Q: What are the target and the starting antibody?

A: The target is an Lcl C-terminal domain-containing protein from Vitreoscilla filiformis: MLLGGGAVQAQAPEQSEASRFVYSASGDAVTDTKTGRTWRRCSAGQTWNGNSCIGSMALFTHDQAIAYAQTQAGWRLPTARELGSLVDRTRSKPAINVTAFPNTSSTGYWTSSTLVGYPDYAWSVYFFVGYVNASARSTNRLHVRLVR

The starting binder is an antibody Fv, numbered sequentially along each chain: VH: QVQLQQSDAELVKPGASVKISCKASGYLLNDLFMHWVKQKPEQGLEWIGYINLSDGKTKYNEKFKGKATLTADKSSSTAYMQLNSLTSEDSAVYFCKMHPDDYWGQGTTLTVSS VL: DIVMTQSQKFMSTSLGNRVSVTCKASQNIEDMLAWFQQKPGQSPKTLIYSFGLRYSGVPDRFTGSGSGTDFTLTINNVQSEDLAEYFCQQDYIFSLTFGGGTKLEIK

Predicted starting complex, target first:
């Protein structure tokens, strides 16, 4: 068997993953250096207490999620691509960095991405094992994580 | 663990009908789009249609309208595909798959032979 | 219908090499594309699903890239078990369409 050069370092270690997320001065937002996007660390309905996200996560229909995001100046509902970029398949229940995003639900989170030809559906990300799903906009109530 | 278990292989005569099942387990309940895909030997994958197990709504590839009928039993999380008026062109492996979750069943081989 | 084209039907490579399998969509599908591996006599296995996300248990040497209409599955450090056919699928609409497949042979 032919092996390339000398010893090859594995992909960036966990330390590199930890440096991926840079917290705001207040600690309630985080910038993902991999994508350049800034996220609220807490799910909608929770409150940043200086150390973690506390309180109940709010549930929304898709229209309610859109309306909620519009009340949050400078923030918006992420696209499916953006929210999916937070999925960490090395974890489960939830499949996300829970240090950066404390108390994230293992269930579905809305995106702004809708299905072409299926106006009653929008894309969602389920953090159980980290998958994208098509969710009925009026009958499902899902969580929200805002981005800018 | 999400699992999609399909019914056993079928050997049938031309003109017959067959009903293939796909039972889903190990997933979080939500809208569940079960798709059916045909693969003939040495050929690519061909989409047949889907059924949403939550509400029974279907959509078919025009090529398979009249050939395939998709049904479901929500209480058992099982999808069914009936293929009618079978010919040798229907001999293939048929897969169920979830989408967008992209889990695949093990496949059901259908052989239509005289 | 959204036509998915894999222009290379057959590719041959050696152990340890890097290989790139390409897939082109007939219209912009954003990042809504999946890659599957299928070995003879087996069902397809998901490698990369939408947005370049690697499926659970898939080695790091498999990566998906591209957006819009042009997509690439890259296999680094090709191993003997990578002998398979590789298919792309668009996830943009639920009338699913698949690429014709690319068979990878390892010398």
């Amino acid at each position: 068997m032919l092996l390339g050069g000398g010893a090859v370092q594995a992909q960036a270690p966990e330390q590199s993953e930890a440096s991926r997320f840079v917290y705001s001065a207040s600690g309630d937002a985080v910038t993902d250096t991999k994508t350049g996007r800034t996220w609220r660390r807490c799910s909608a309905g929770q409150t940043w207490n200086g150390n973690s996200c506390i309180g109940s996560m709010a549930l929304f229909t898709h229209d309610q999620a859109i309306a909620y995001a519009q009340t949050q100046a400078g923030w918006r509902l992420p696209t499916a691509r953006e929210l999916g970029s937070l999925v960490d398949r090395t974890r489960s229940k939830p499949a996300i960095n829970v240090t950066a995003f404390p108390n994230t639900s293992s269930t579905g989170y809305w995106t702004s991405s809708t299905l072409v030809g299926y106006p009653d559906y929008a894309w969602s990300v389920y953090f159980f094992v980290g998958y994208v799903n098509a969710s009925a906009r009026s009958t499902n109530r899902l969580h929200v994580r805002l981005v800018r | 663990q999400v699992q999609l278990q399909q019914s056993d292989a079928e050997l049938v005569k031309p003109g017959a009908s067959v009903k293939i099942s796909c039972k889903a387990s190990g997933y979080l309940l939500n809208d569940l789009f079960m798709h059916w895909v045909k693969q003939k030997p040495e050929q690519g994958l061909e989409w047949i249609g889907y059924i949403n197990l939550s509400d029974g709504k279907t959509k078919y590839n025009e090529k398979f309208k009249g050939k395939a009928t998709l049904t479901a039993d929500k209480s058992s999380s099982t999808a069914y595909m009936q293929l009618n008026s079978l010919t040798s062109e229907d001999s293939a492996v048929y897969f169920c798959k979830m989408h967008p979750d992209d889990y695949w069943g093990q496949g059901t081989t259908l052989t239509v032979s005289s | 219908d959204i036509v998915m084209t894999q222009s290379q039907k057959f590719m041959s490579t050696s152990l340890g090499n890097r290989v790139s399998v390409t897939c082109k969509a007939s219209q912009n599908i954003e990042d809504m594309l999946a890659w599957f591996q299928q070995k003879p006599g087996q069902s397809p296995k998901t490698l990369i699903y939408s947005f370049g996300l690697r499926y659970s248990g898939v080695p790091d040497r498999f990566t998906g890239s591209g957006s819009g209409t042009d997509f690439t599955l890259t296999i680094n450090n090709v191993q003997s078990e990578d002998l398979a056919e590789y298919f792309c699928q668009q996830d943009y609409i639920f009338s699913l369409t698949f690429g014709g497949g690319t068979k990878l042979e390892i010398k």

Q: What is the site like?

A: It centres on target strands bearing Y121, W123, Y126 and G130 through A136. Around them lie helical A80, R81 and G84, and loops carrying R89, L115, Y118, F128 and N140. All structures and outcomes here are computed predictions for the interface, not measurements.

Q: Each round builds on the best design so far, the reference. Is the light-chain F51→L variant a stronger binder?

A: No, it is predicted to be weaker. In CDR-L2, the phenylalanine rests against target A80, R81 and V132. Leucine keeps the hydrophobicity but gives up the broad ring, which may matter here. The variant cannot be placed reliably, so its contacts are unknown.

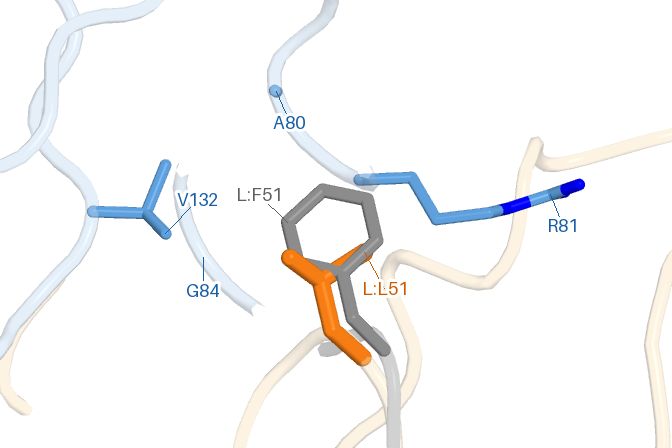
Light-chain F51→L near target A80, R81, G84 and V132, with the old side chain gray, the new one orange and target residues blue. These views use one predicted model apiece and draw its polar contacts as dashes; some don't hold up in repeat predictions, and the text doesn't count them.

Q: How do heavy-chain D31→L and P100→F, with light-chain D91→E, affect affinity?

A: Predicted affinity decreases. Heavy-chain D31 hydrogen-bonds to target N140 and the A136 backbone, which a leucine side chain cannot do. Heavy-chain P100 sits against target W123, V132 and N133, while light-chain D91 only grazes W123. The new pose is uncertain, and no single substitution can be blamed.

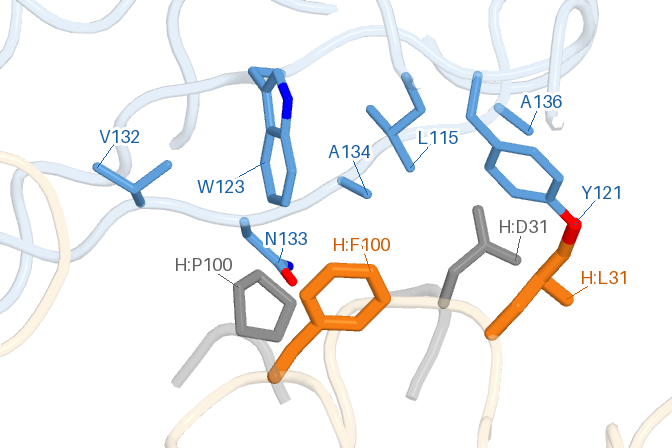
Heavy-chain D31→L and P100→F near target W123, V132, N133 and A136.

Q: Is light-chain F51→Q an improvement or a regression?

A: A predicted regression. A flexible, polar amide is probably a poor replacement for the ring against target A80, R81 and V132, though there is no dependable pose to confirm it.

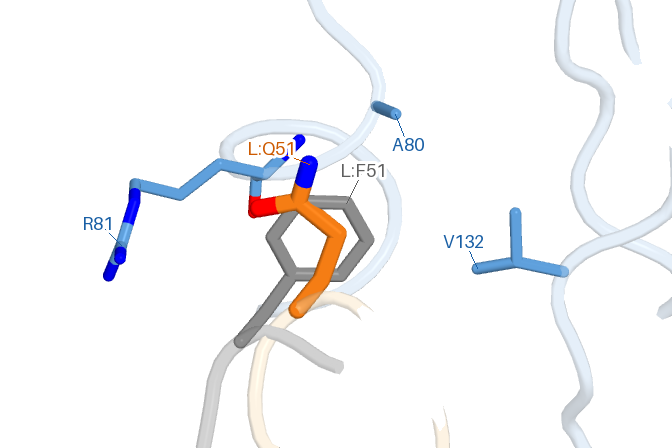
Light-chain F51→Q near target A80, R81 and V132.

Q: True or false: heavy-chain D31→Y with light-chain F51→N and D91→L strengthens binding.

A: False; predicted binding gets weaker. This removes both the carboxylate that bonds to target A136 and N140 and the ring beside target R81, and changes a marginal contact with target W123. With the pose unresolved, these effects cannot be separated.

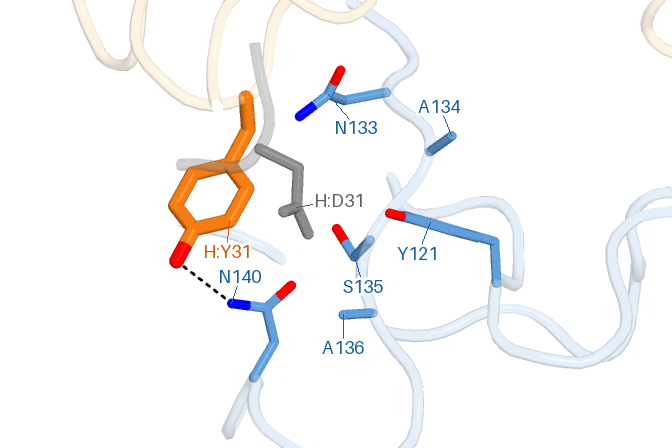
Heavy-chain D31→Y near target S135, A136 and N140.

Q: With heavy-chain D31→G, F33→V and Y50→R, plus light-chain S56→H, is the complex more or less stable?

A: Far less stable, by prediction. Glycine has no side chain for target A136 and N140, and valine offers less surface than the ring lying against target Y121. Heavy-chain Y50 and light-chain S56 only skim target Y118 and R89, respectively. The first two losses are plausible causes, but no trustworthy pose emerges.

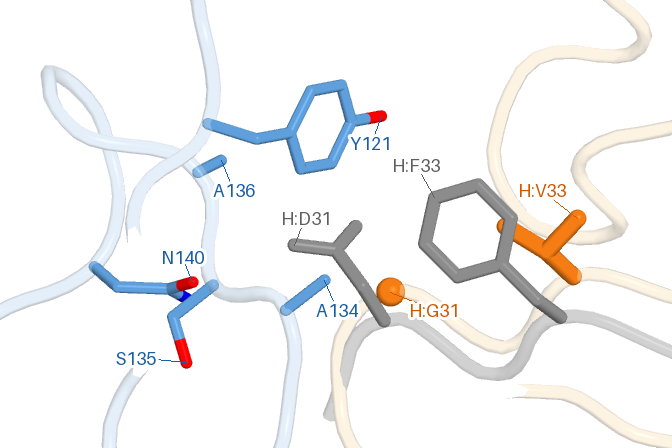
Heavy-chain D31→G and F33→V near target Y121, A136 and N140.

Q: Is the light-chain S56→W variant a stronger binder?

A: No, it is predicted to bind about as well. Serine brushes target R89; tryptophan extends along R89 to S92 but stays just as loosely engaged. Heavy-chain P100 also loses contact with target W123. The starting design remains the reference.

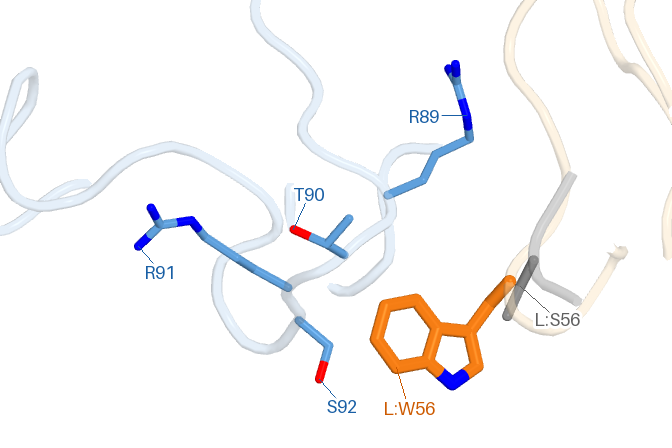
Light-chain S56→W near target R89, T90, R91 and S92.

Q: What does heavy-chain F33→W do to affinity?

A: Predicted affinity increases, making this the reference. The CDR-H1 tryptophan keeps the contact with target Y121, reaches A134 and hydrogen-bonds to its backbone. The indole supplies an NH that phenylalanine lacks, which likely helps. Nearby, heavy-chain Y50 and D55 take over hydrogen bonds to target Y118 and Y121 from heavy-chain K59 and N52, and the heavy-chain D31 backbone bonds to target N133.

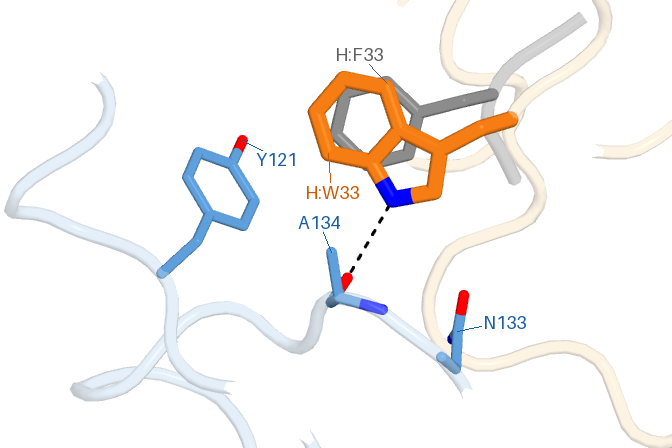
Heavy-chain F33→W near target Y121, N133 and A134.

Q: Does heavy-chain L29→I improve on the reference or fall behind it?

A: It is a predicted improvement and is carried forward. Leucine hardly reaches target Y131, whereas isoleucine nestles against Y126, Y131 and N133. Branching closer to the backbone seems to fit this surface better, even though heavy-chain L28 loses its contact with target F128.

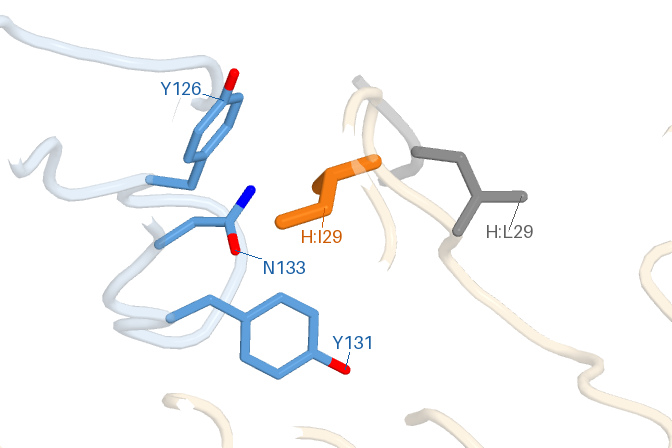
Heavy-chain L29→I near target Y126, Y131 and N133.

Q: True or false: heavy-chain P100→G and D101→Y, with light-chain M32→W and F94→M, strengthen binding.

A: True, predicted binding improves, and all four enter the reference. Light-chain W32 keeps target W123 and adds A80. Light-chain M94 keeps target L115 and Y118 but releases W123 and A134. The two CDR-H3 positions lose their steady contacts with target W123, N133 and Y131, while heavy-chain H99 now meets W123. Heavy-chain D31 and K57 gain contacts, and light-chain D31 and S50 lose some. The gain belongs to the set, perhaps through repacking around target W123.

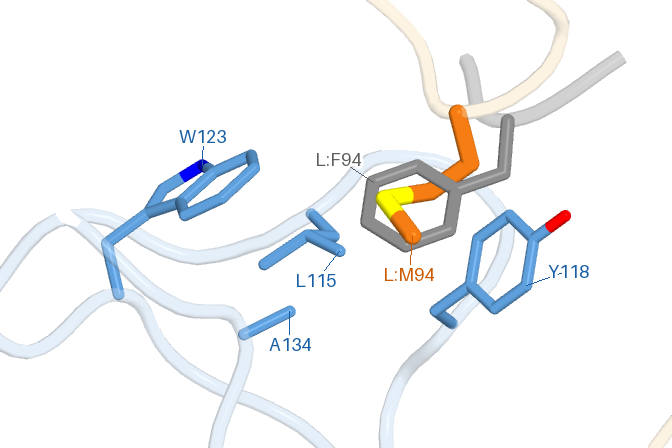
Light-chain F94→M near target L115, Y118, W123 and A134.

Q: Would heavy-chain L32→I make the complex more or less stable?

A: About equally stable in the prediction. Neither side chain touches the target consistently. Neighbouring heavy-chain W33 gains contact with target Y118, but the reference stays unchanged.

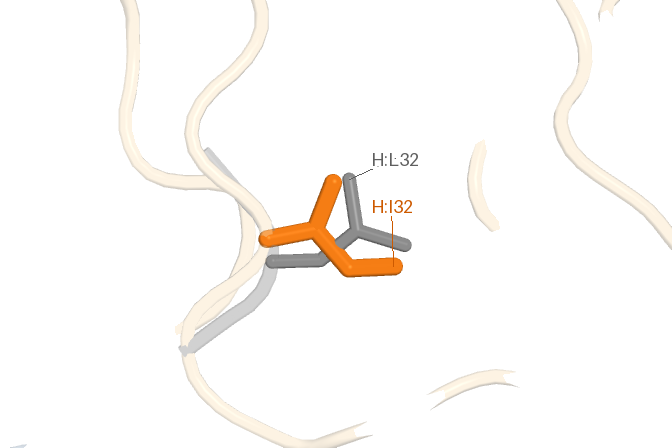
Heavy-chain L32→I, with no target residue close enough to draw.

Q: Does the light-chain F51→D variant bind more strongly?

A: No, it is predicted to be weaker. The ring lies against target A80 and R81, whereas aspartate only grazes R81. Opposite charge apparently cannot replace that packing, even with light-chain D31 regaining contact with the arginine.

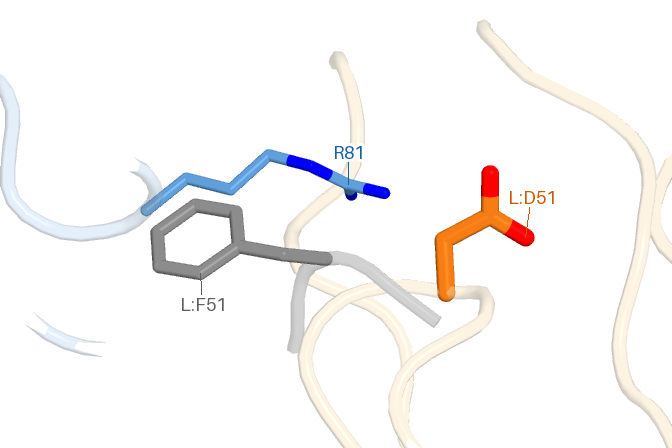
Light-chain F51→D near target R81, with the old binder laid onto the new pose.

Q: What is the effect of heavy-chain Y103→F on affinity?

A: No discernible effect is predicted, so it is not kept. Removing the hydroxyl trades a faint contact with target V129 for a faint one with Y131. Light-chain Y49 loses a hydrogen bond to target R89 at no evident cost.

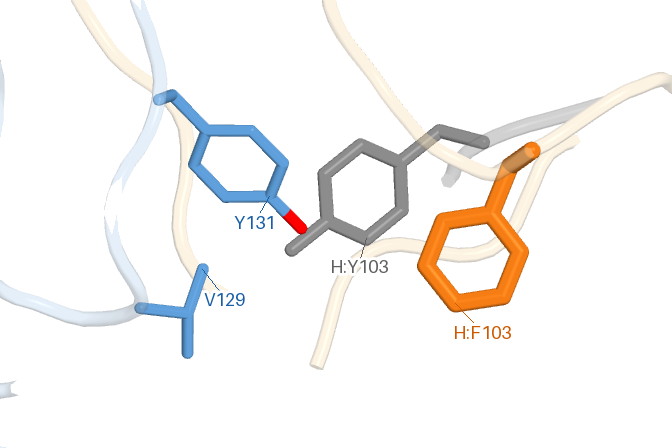
Heavy-chain Y103→F near target V129 and Y131.

Q: Is heavy-chain D55→E with light-chain Y49→H, F51→Y and L53→T an improvement or a regression?

A: A large predicted regression. Heavy-chain E55 preserves the hydrogen bond to target Y121. In the light chain, H49 loses the hydrogen bond and close packing with target R89, Y51 keeps target R81 but loses A80, and T53 gives up a slight touch on target G84. The light-chain losses are the likelier cause, though none is isolated.

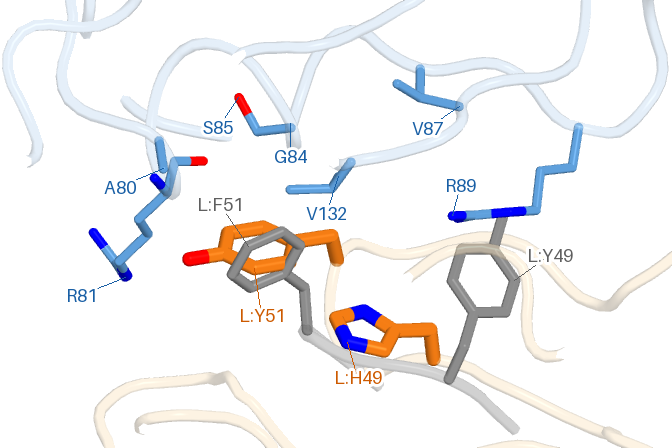
Light-chain F51→Y and Y49→H near target A80, R81, G84 and R89.

Q: True or false: heavy-chain L32→I with light-chain L33→I and I93→T strengthens binding.

A: True, predicted binding improves greatly, and this becomes the reference. None of these positions contacts the target steadily, before or after, so the effect is probably indirect. Heavy-chain G100 gains a backbone-to-backbone hydrogen bond with target V132, heavy-chain W33 reaches target Y118, and light-chain Y49 shifts from target R89 to G130. Since heavy-chain L32→I alone is neutral, at least one light-chain substitution seems necessary.

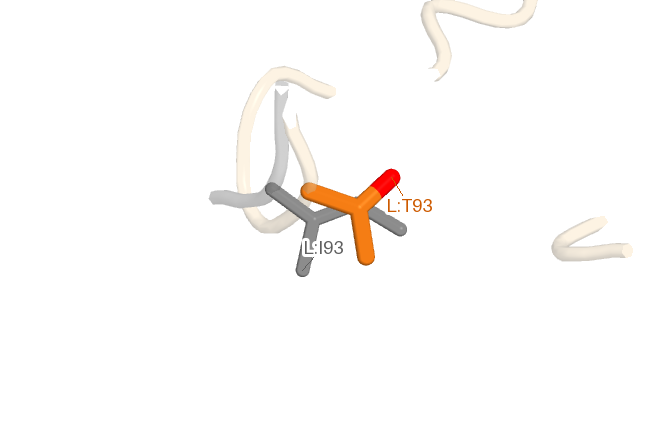
Light-chain I93→T, with no target residue close enough to draw.

Q: With heavy-chain D31→E and Y103→W, plus light-chain Y49→E, is the complex more or less stable?

A: Far less stable, as modelled. Heavy-chain E31 keeps its bonds to target N133 and N140 but loses S135 and the A136 backbone, suggesting it is too long. Heavy-chain W103 adds target V129 to its Y131 contact. Light-chain E49 trades packing and a backbone hydrogen bond at target G130 for a salt bridge with R89. Heavy-chain I29, W33 and M98 also shed contacts, and the new interactions apparently fail to compensate.

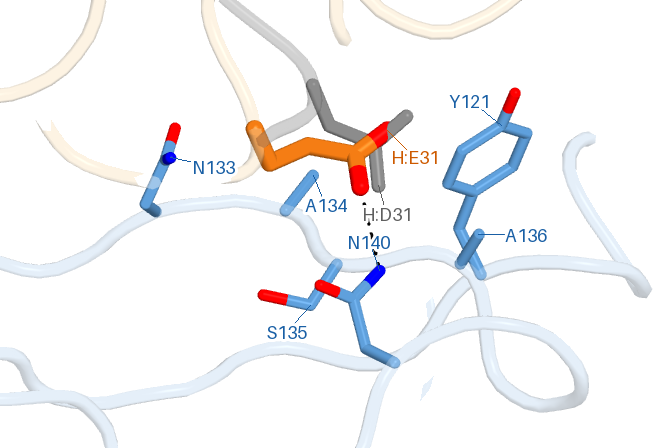
Heavy-chain D31→E near target N133, S135, A136 and N140.

Q: Does heavy-chain G100→D with light-chain Y49→F, F51→I and S56→D give a stronger binder?

A: No, a far weaker one is predicted, and the pose shifts. Heavy-chain D100 loses the backbone bond to target V132. Light-chain F49, lacking a hydroxyl, leaves target G130, and light-chain I51 loses the ring's contacts with target A80, R81, G84 and V132. Light-chain D56 bonds to the target R89 backbone but approaches the like charge of target D88. Any of these could contribute.

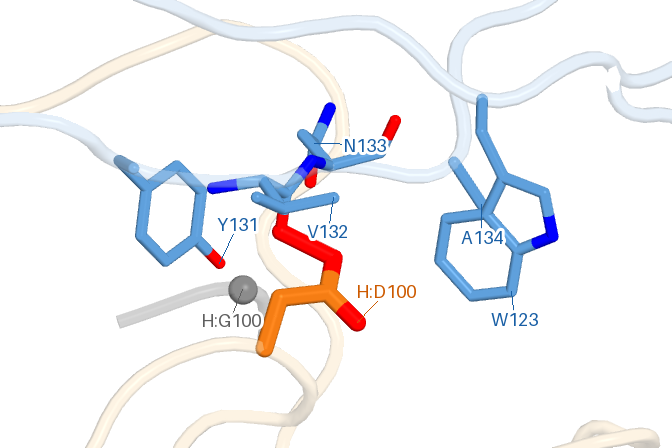
Heavy-chain G100→D near target Y131, V132 and N133.

Q: How does heavy-chain N52→V affect affinity?

A: Predicted affinity falls sharply. The CDR-H2 asparagine only brushes target Y121, and valine makes no steady contact, which hardly explains so large a drop. Elsewhere, despite some new contacts, heavy-chain Y27 loses target S106 and F128, and heavy-chain G100 loses its bond to target V132. The asparagine may help hold the loops in position.

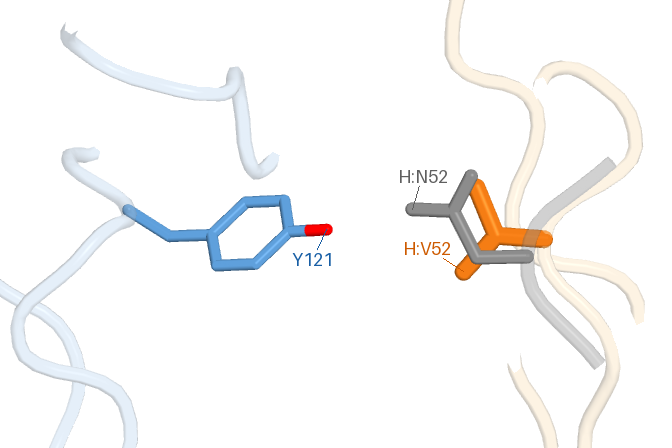
Heavy-chain N52→V near target Y121.

Q: Which design is best overall?

A: The round 14 design, predicted to bind far better than the start, with a confidently modelled interface. It carries heavy-chain L29→I, L32→I, F33→W, P100→G and D101→Y, and light-chain M32→W, L33→I, I93→T and F94→M.

Its sequence is: VH: QVQLQQSDAELVKPGASVKISCKASGYLINDIWMHWVKQKPEQGLEWIGYINLSDGKTKYNEKFKGKATLTADKSSSTAYMQLNSLTSEDSAVYFCKMHGYDYWGQGTTLTVSS VL: DIVMTQSQKFMSTSLGNRVSVTCKASQNIEDWIAWFQQKPGQSPKTLIYSFGLRYSGVPDRFTGSGSGTDFTLTINNVQSEDLAEYFCQQDYTMSLTFGGGTKLEIK

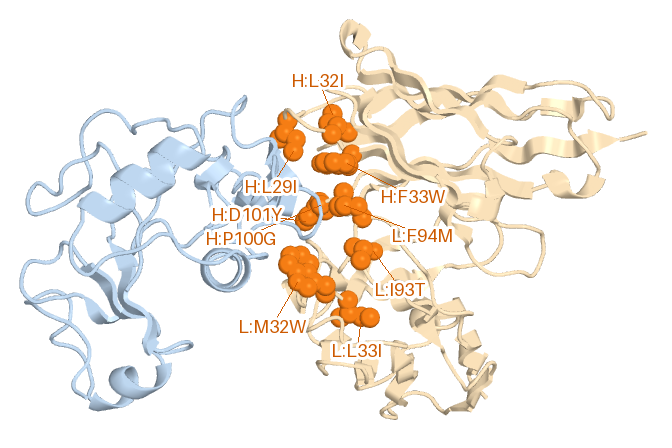
The final complex, with the target pale blue, the binder pale orange and side chains that differ from the start as orange spheres.

Q: What does this target want from a binder?

A: The predictions favor close packing on its aromatic residues, combined with hydrogen bonds to its backbone. Single substitutions give the clearest evidence: heavy-chain W33 for target Y121 and A134, heavy-chain I29 for target Y126, Y131 and N133, light-chain F51 for target A80, R81 and V132, and heavy-chain N52, probably as support.

Combined substitutions suggest, less firmly, keeping the short carboxylate of heavy-chain D31 by target A136 and N140, heavy-chain G100 against the target V132 backbone, and light-chain Y49 at target G130. They also favor light-chain W32 and M94 by target W123 and Y118, respectively, and the supporting set of heavy-chain I32 with light-chain I33 and T93.

The predictions disfavor aliphatic or polar replacements for light-chain F51, valine at heavy-chain 52, and giving up close packing for an acid aimed at a target arginine. Extra bulk at peripheral light-chain 56 brings no predicted benefit.